# Minibinder replacements against a bacterial DUF3467 domain-containing protein

Target sequence: MEQKARKVDIELGEKESEGIYSNLALITHTPSEFIIDFARVLPGLAKAKVYARIVMTPQHAKLLENALSENIRKYENRHGKIKVAGPEEKDIGFQVPKT

Starting binder: QNLNFRISFKFTVGGEEYYLQIIFFDATREDIVEVVKSMIEELIEEASEDDDYDEEEASEALQALLNAYKFLSTDEEEVEALEALVEKFINQ

A model of the two together, with the target as the first chain:
Amino acid sequence: MEQKARKVDIELGEKESEGIYSNLALITHTPSEFIIDFARVLPGLAKAKVYARIVMTPQHAKLLENALSENIRKYENRHGKIKVAGPEEKDIGFQVPKT
Amino acid sequence: QNLNFRISFKFTVGGEEYYLQIIFFDATREDIVEVVKSMIEELIEEASEDDDYDEEEASEALQALLNAYKFLSTDEEEVEALEALVEKFINQ
Repeated sequence: MEQKARKVDIELGEKESEGIYSNLALITHTPSEFIIDFARVLPGLAKAKVYARIVMTPQHAKLLENALSENIRKYENRHGKIKVAGPEEKDIGFQVPKT
Repeated sequence: QNLNFRISFKFTVGGEEYYLQIIFFDATREDIVEVVKSMIEELIEEASEDDDYDEEEASEALQALLNAYKFLSTDEEEVEALEALVEKFINQ
């Protein structure tokens, strides 16, 4: 029984254990925060619904990036390279500072 | 058939600049096109109804979204209609 919040246990609620399928992400930042929205395109309705909004400090976002990259590297070591690019991966926008 | 597609643009809220990236994971071209069109229409509606929107910034976001729509869409009549809608808003 979870008796006290003083013990560091990781608990996954019953609804959260089902997970959320996400095929759309929106990432933005301010000087003080990164905001990551996980959303799902609703087929046939031309709409998207945000199911989770994650707000974190820039330091935490960078640490998350590093951890995810490491996890992906370990996955690829066991299972082979992840194919990422479809034939039309494109970055379209204005004032994108890329070289 | 399925695409990974990214749209990047800037907008301002309350005097702070935001860089927004919208990333579609493994979605059909048709689904992406329809969502982008809906985003354009909703942005025009919101910018027309809210005096706090920066009209120049809304115009920049609309142009970026329209460029993505034109890149993805194969329906020339819809492209022309959406271009006209965006141009009408921008030229007001």

All structures and binding effects described here are computed, and none has been measured.

## Round 1: F5K/Y18S/I23T/F24Y

F5K/Y18S/I23T/F24Y is expected to hurt binding compared with the starting design, which serves as the first template. In that design, binder Phe5 lies against target Lys90 and Ile92 from strand 1. On binder strand 2, Tyr18 touches target Thr30, Ile23 pairs its backbone with target Ala25 and leans on Ile27, and Phe24 rests on target Leu24 and Val41.

The variant cannot be placed reliably on the target, so its contacts are unknown. Every replacement makes a contacting side chain more polar, which may weaken the packing, but none can be blamed individually. The template is unchanged.

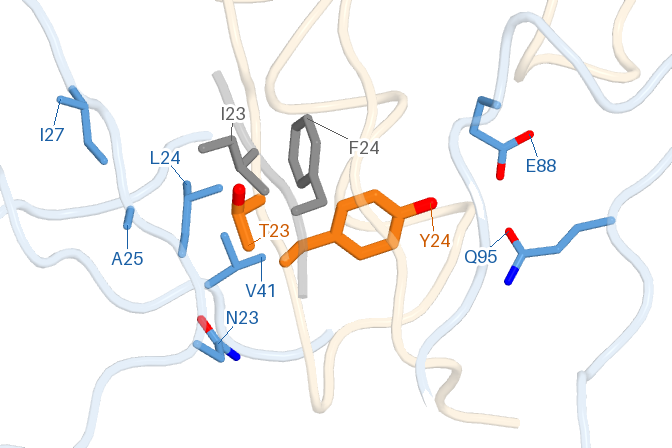
I23T and F24Y near target Asn23, Leu24, Ala25, Ile27 and Val41, with old side chains in gray, new ones in orange and target residues in blue. Each close-up shows one of several predicted models, with close polar atoms joined by dashes; some don't hold up in repeat predictions, and the text doesn't count them.

## Round 2: L3D/Q21F

The pair L3D/Q21F is also expected to hurt. Binder Leu3, on strand 1, only grazes target Glu88, while binder Gln21, on strand 2, forms backbone hydrogen bonds with target Ile27. No dependable binding pose emerges for the variant. An aspartate might be repelled by target Glu88, or a phenyl ring might fit poorly beside the paired strands. Both replacements are dropped.

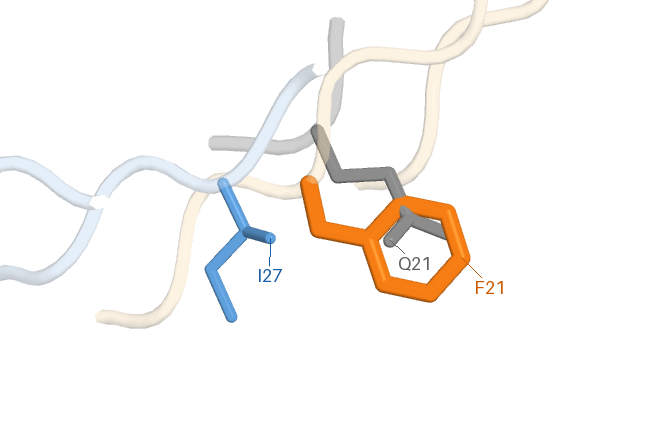
Binder replacement Q21F beside target Ile27.

## Round 3: R6S

On its own, R6S is expected to hurt binding. Binder Arg6 sits on strand 1, where it forms a salt bridge with target Asp91 and pairs its backbone with target Ile92, although it also lies near the like-charged target Lys98.

With serine, the model finds no convincing pose. Serine can make the same backbone hydrogen bonds in principle, so one inference is that a long side chain supports this strand pairing better than a short one. The result does not show that the charge itself is needed. Arg6 stays in the template.

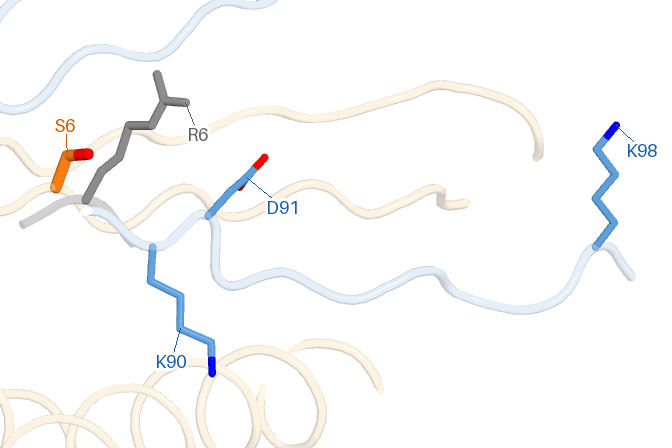
Binder replacement R6S with target Lys90, Asp91 and Lys98.

## Round 4: E16Y/Q21M/F24W/F25S

Together, E16Y/Q21M/F24W/F25S are expected to hurt. All lie on binder strand 2. In the template, Glu16 brushes target Pro31, Gln21 pairs with target Ile27, and Phe24 covers target Leu24 and Val41. Binder Phe25 pairs its backbone with target Asn23 and lies across Asn23, Leu24 and Ala25.

The variant's position on the target is uncertain. Tryptophan may crowd the site at binder position 24, and serine offers little packing surface at 25, but these possibilities cannot be separated. The set is not kept.

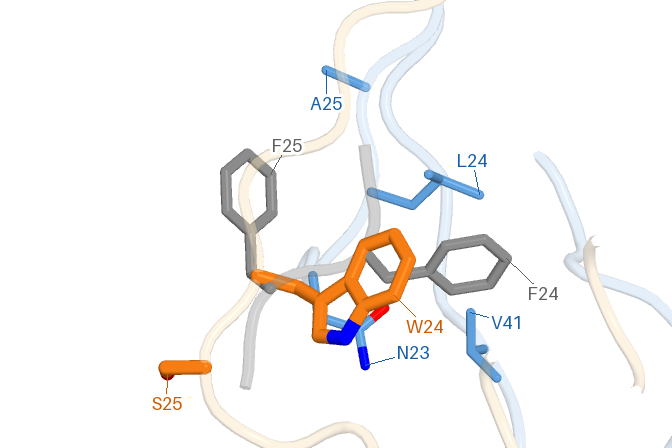
Binder replacements F24W and F25S with target Asn23, Leu24, Ala25 and Val41.

## Round 5: N4R/S8H/E60W/A64T

N4R/S8H/E60W/A64T is expected to make little difference. On binder strand 1, Arg4 packs against target Val84 and forms a salt bridge with Glu89, where Asn4 made only glancing contact. Binder His8 keeps the hydrogen bonds of Ser8 to target Asp91 and Ile92 and touches Gly93, but loses the backbone pairing with Phe94.

On binder helix 2, Trp60 reaches target Val96 and Pro97 in addition to the Phe94 that Glu60 touched. Binder Thr64 meets target Phe94 as alanine did. The extra contacts bring no clear predicted gain, perhaps because the lost pairing offsets them, and the template stands.

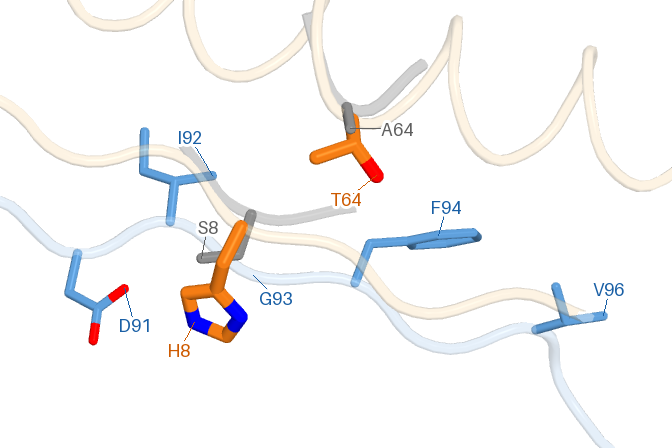
Binder replacements S8H and A64T with target Asp91, Ile92, Gly93, Phe94 and Val96.

## Round 6: F24V/F25V/E34T/E60V

The prediction for F24V/F25V/E34T/E60V is that it hurts binding. It removes the neighboring binder rings that cover target Asn23 to Ala25 and Val41. It also shortens binder Glu34, on helix 1 against target Ala46, and Glu60, on helix 2 against target Phe94.

No reliable complex is obtained. Valine generally suits a strand, but it may be too small to fill the space left by phenylalanine. The helix replacements could contribute too, and the starting design remains the template.

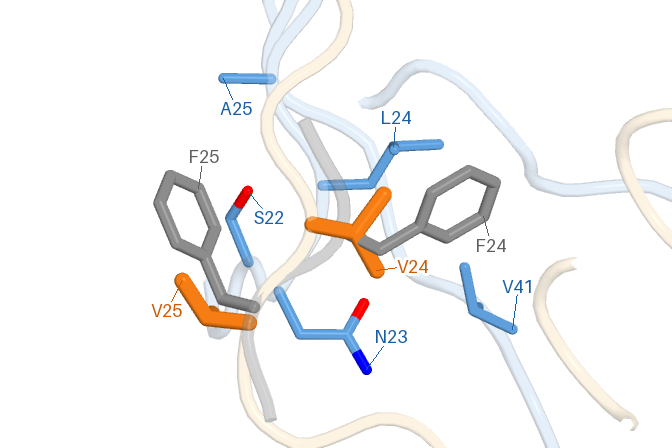
Binder replacements F24V and F25V with target Ser22, Asn23, Leu24, Ala25 and Val41.

## Round 7: R6K/I23V/F25M/E34L

R6K/I23V/F25M/E34L is expected to help. Binder Leu34 packs against target Gly44, Leu45 and Ala46, whereas glutamate reached only Ala46. A nonpolar side chain plausibly suits this loop better.

The other replacements keep their backbone pairing while shedding side-chain contacts. Binder Lys6 loses the salt bridge to target Asp91 and the unfavorable approach to Lys98. Binder Val23 no longer leans on target Ile27, and Met25 covers target Asn23 and Leu24 but not Ala25. Elsewhere, binder Asp26 gains hydrogen bonds to target Tyr21 and Asn23, and binder Ala27 meets target Val41, while binder Ser38 loses its hydrogen bond to target Ala46. The credit belongs to the whole set, which becomes the template.

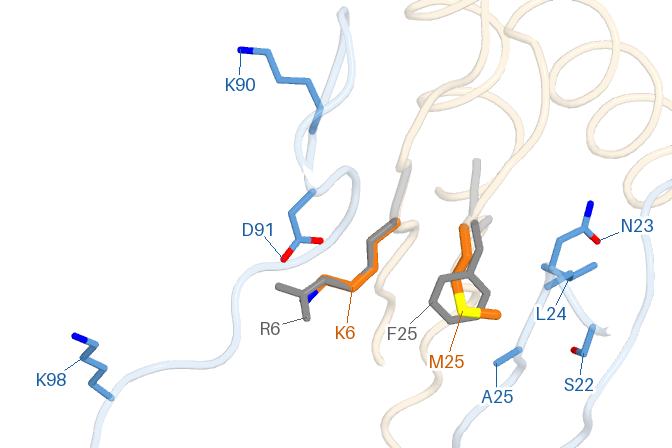
Binder replacements R6K and F25M, with target Lys90, Asp91, Lys98 and Ser22 to Ala25.

## Round 8: L20R

The single replacement L20R is expected to help. In the current template, binder Leu20 on strand 2 packs against target Thr28. Arginine preserves that contact and adds a hydrogen bond to the same threonine, despite coming near the like-charged target Arg53.

Nearby, binder Tyr19 trades a hydrogen bond to target Thr28 for backbone pairing with His29. Binder Glu16 and Tyr18 settle against target Thr30 and Thr28, respectively, while binder Leu34 loses target Leu45. Arginine's long stem and polar tip probably suit a threonine, which offers both a methyl and a hydroxyl group. Arg20 is carried forward.

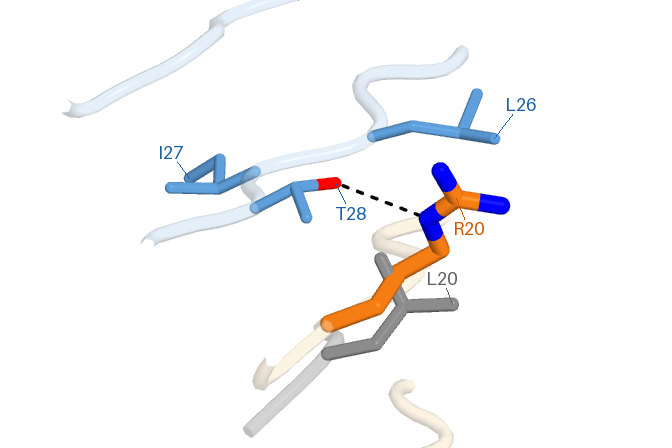
Binder replacement L20R with target Leu26, Ile27 and Thr28.

## Round 9: E17D/E60N

E17D/E60N is expected to help as well. Binder Asp17, on strand 2, only skims target His29, Thr30 and Pro31, just as glutamate did. On helix 2, binder Glu60 has no consistent target contact in this template, while Asn60 rests against target Phe94. Binder Glu16 also gains a hydrogen bond to target Thr30.

A neutral amide may sit more comfortably beside an aromatic ring than a carboxylate does, though these small changes explain the result only in part. Both replacements enter the template.

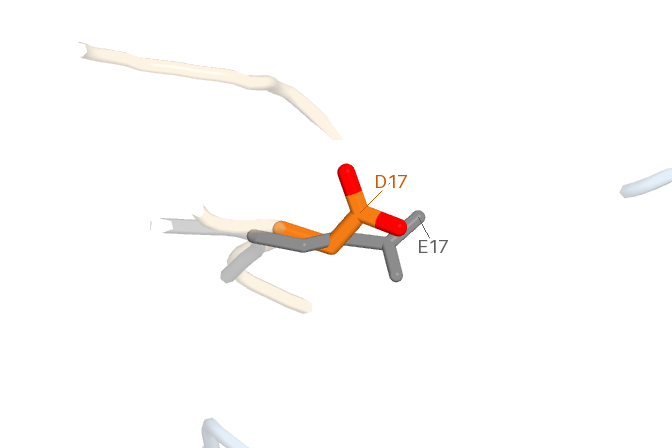
Binder replacement E17D, with no target residue close enough to be drawn.

## Round 10: D17M/I22V/V23L/A64G

Combining D17M/I22V/V23L/A64G is expected to hurt. On binder strand 2, Met17 stays as marginal as Asp17, Val22 packs on target Leu26 more firmly than Ile22 did, and Leu23 retains the backbone pairing with target Ala25. Binder Gly64, like alanine, makes only faint contact from helix 2.

Binder Phe9 and Asp31 gain packing on target Phe94 and Val41, respectively, but hydrogen bonds disappear between binder Glu16 and target Thr30, and between binder Asp26 and target Tyr21 and Asn23. Those losses may matter, as may glycine's tendency to loosen a helix. The template is retained.

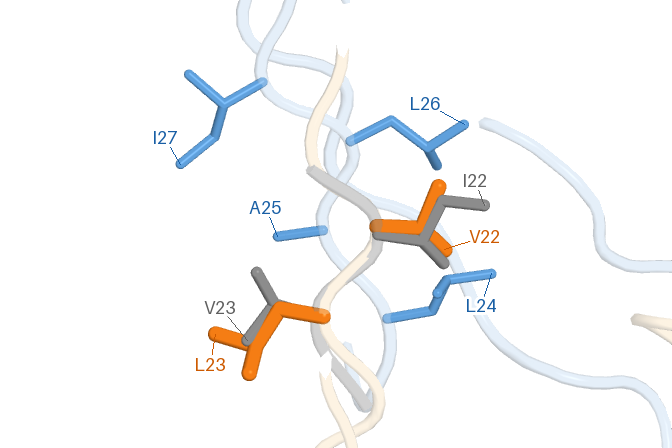
Binder replacements I22V and V23L along target Leu24, Ala25, Leu26 and Ile27.

## Round 11: K6R/R20H/L34M/A68E

K6R/R20H/L34M/A68E is expected to hurt badly. In this template, binder Lys6 pairs with target Lys90 and Ile92 and now forms a salt bridge with Asp91. Binder Arg20 hydrogen-bonds to target Thr28, Leu34 covers target Gly44 and Ala46, and Ala68 on helix 2 lightly touches target Ile92.

The variant has no trustworthy pose. Histidine may lack the reach of Arg20, and Glu68 would bring a charge toward a hydrophobic target side chain. Arg6 was compatible with the starting complex, making it a less obvious suspect. None of these replacements is adopted.

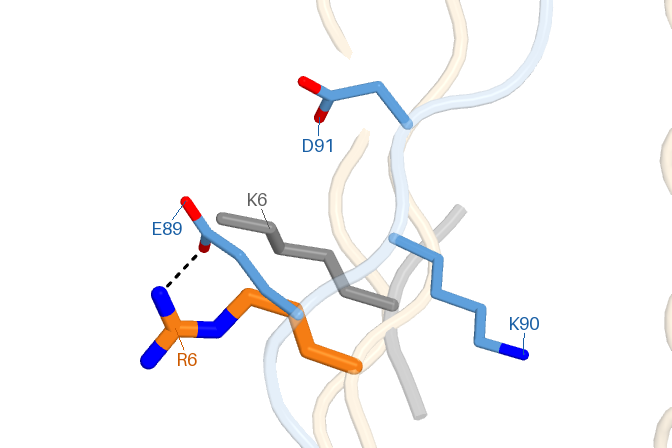
Binder replacement K6R with target Glu89, Lys90 and Asp91.

## Round 12: Q1G/F5V/A27V/E41K

With Q1G/F5V/A27V/E41K, the change is expected to help. Binder Val5 packs on target Ile92 and Phe94, where Phe5 met Lys90 and Ile92. Binder Val27, on strand 2, keeps alanine's contact with target Val41 and adds Asn23. Binder positions 1 and 41 have no lasting target contact before or after.

The valines suit strands and may fit these surfaces more snugly, although neither is tested alone. The predicted gain comes even though binder Asp26 loses its hydrogen bonds to target Tyr21 and Asn23, which suggests they are dispensable, and binder Arg20 again nears target Arg53. This variant becomes the template.

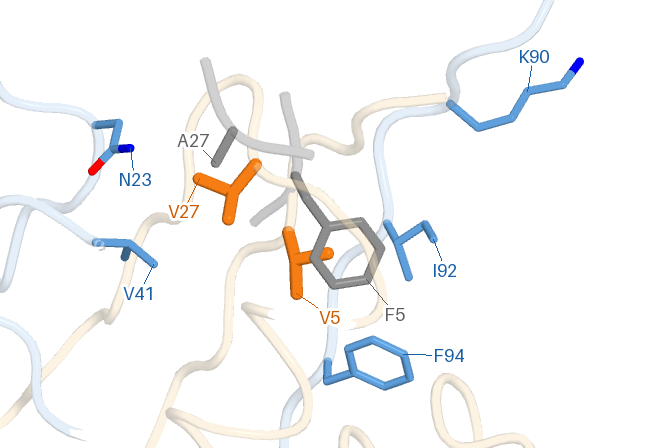
Binder replacements F5V and A27V with target Asn23, Val41, Lys90, Ile92 and Phe94.

## Round 13: E16I/F71E

E16I/F71E is expected to leave binding about the same. Binder Ile16 packs on target Thr30 as glutamate did. On helix 2, binder Phe71 covers target Ile92 and Phe94, whereas Glu71 only grazes Lys90 and Ile92. Binder Ser8 gains backbone pairing with target Ile92. Either the ring contributes little or the other changes make up for it. The template stays as it is.

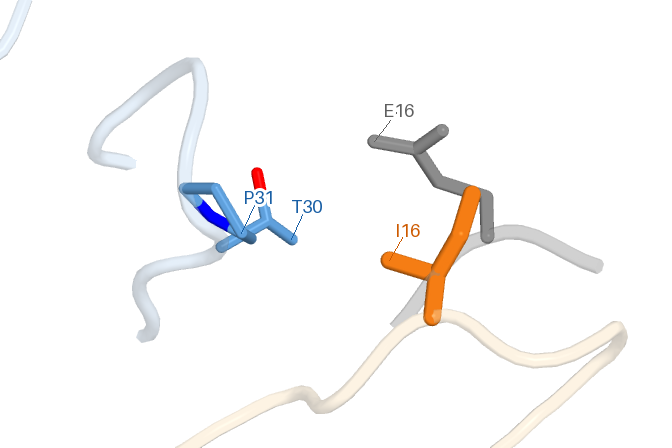
Binder replacement E16I with target Thr30 and Pro31.

## Round 14: K6E/S38N/N67H/F71M

No real change is expected from K6E/S38N/N67H/F71M. Binder Glu6 keeps the backbone pairing with target Ile92 despite the charge reversal, and Asn38 touches target Ala46 as serine did. On helix 2, binder His67 packs on target Phe94, which asparagine barely reached, while Met71 loses the ring's contacts. Binder Ile22 gains packing on target Leu26.

A positive charge at binder position 6 thus appears unnecessary in this setting. The replacements are not carried forward.

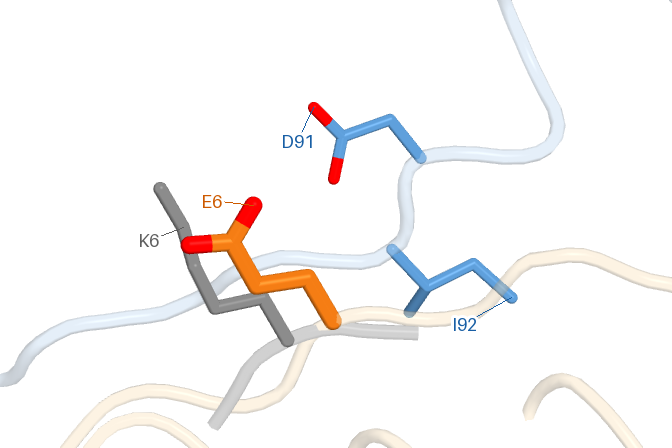
Binder replacement K6E with target Asp91 and Ile92.

## Round 15: I7F/D26E/V27A/S38T

I7F/D26E/V27A/S38T is expected to hurt by a wide margin. On strand 1, binder Phe7 packs on target Ile92 in place of the Phe94 that Ile7 touched. Binder Ala27 keeps target Val41 but loses Asn23.

Other contacts increase. Binder Glu26 hydrogen-bonds to target Tyr21 and Asn23, where Asp26 had no stable contact. Binder Thr38 hydrogen-bonds to the backbone of target Ala46, which serine only packed against, and touches Lys47. The contacts do not account for so large a predicted loss, though the bulkier Phe7 might disturb the binder's own packing. The template is kept.

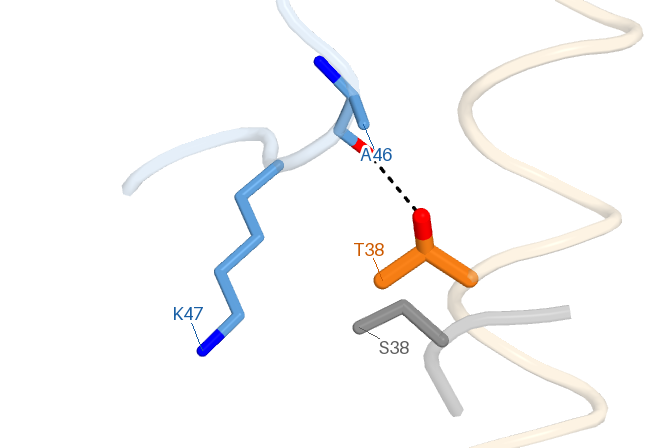
Binder replacement S38T with target Ala46 and Lys47.

## Round 16: K10P

K10P is expected to hurt. Binder Lys10, on strand 1, has no persistent target contact, and proline only brushes target Val96. The larger changes are on strand 2: binder Tyr19 loses its backbone pairing with target His29, Glu16 leaves target Thr30, and Tyr18 gives up target Thr28 while gaining His29. Binder Asp17 gains a salt bridge to target Lys98.

Proline lacks a backbone NH and restricts the chain, so it probably distorts the binder's sheet and shifts the neighboring strand. Lys10 remains.

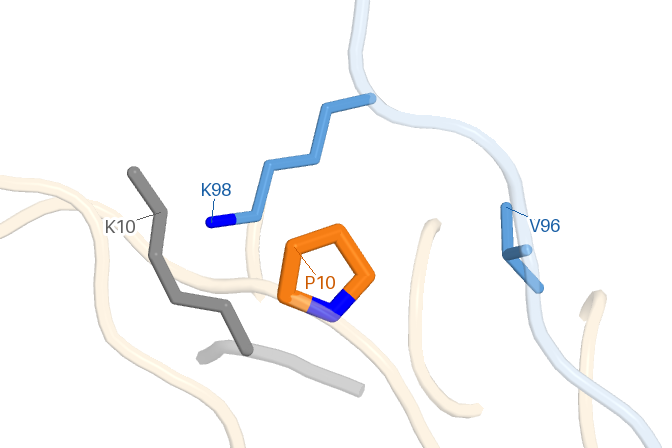
Binder replacement K10P with target Val96 and Lys98.

## The resulting design

The best design is the template from round 12, which carries the replacements of rounds 7, 8, 9 and 12. It has a confidently modelled interface and is predicted to bind far better than the start.

Final binder: GNLNVKISFKFTVGGEDYYRQIVFMDVTREDIVLVVKSMIKELIEEASEDDDYDEEEASNALQALLNAYKFLSTDEEEVEALEALVEKFINQ

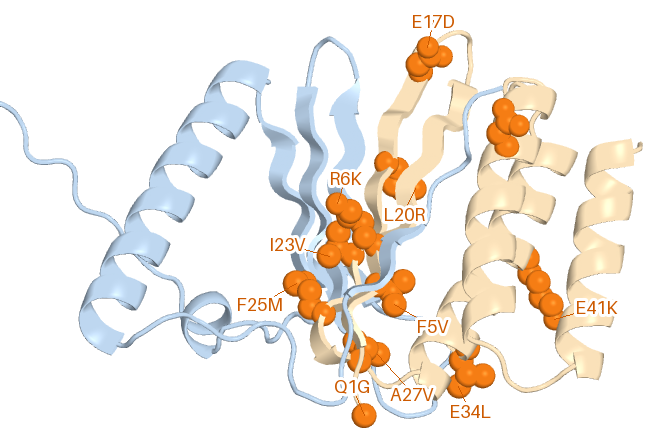
The whole final complex, with the target in pale blue, the binder in pale orange and side chains that differ from the start as orange spheres.

## What this target wants from a binder

The predictions favor backbone pairing along two target strands. Binder positions 19, 21, 23 and 25 pair with target His29, Ile27, Ala25 and Asn23, while binder positions 6 and 8 pair with target Ile92 and Phe94.

Nonpolar side chains fill in around this framework. Binder Val5 and Ile7 meet the target's Ile92 and Phe94 patch, and binder Phe24, Met25, Val27 and Val35 cover target Asn23, Leu24 and Val41. Binder Leu34 lies on the target loop at Gly44 and Ala46. Most of these choices are supported only as parts of sets. The clearest single preference is for arginine over leucine at binder position 20, where it both packs on and hydrogen-bonds to target Thr28. Binder position 6 accepts long side chains of either charge, and the ring at 71 appears replaceable.

The predictions argue against serine at binder position 6 and proline at 10. They also suggest caution with Phe24 and Gln21, since every set that changes either is expected to hurt. Extra contacts alone do not ensure a predicted gain, and preserving the paired strands appears to be the safer priority.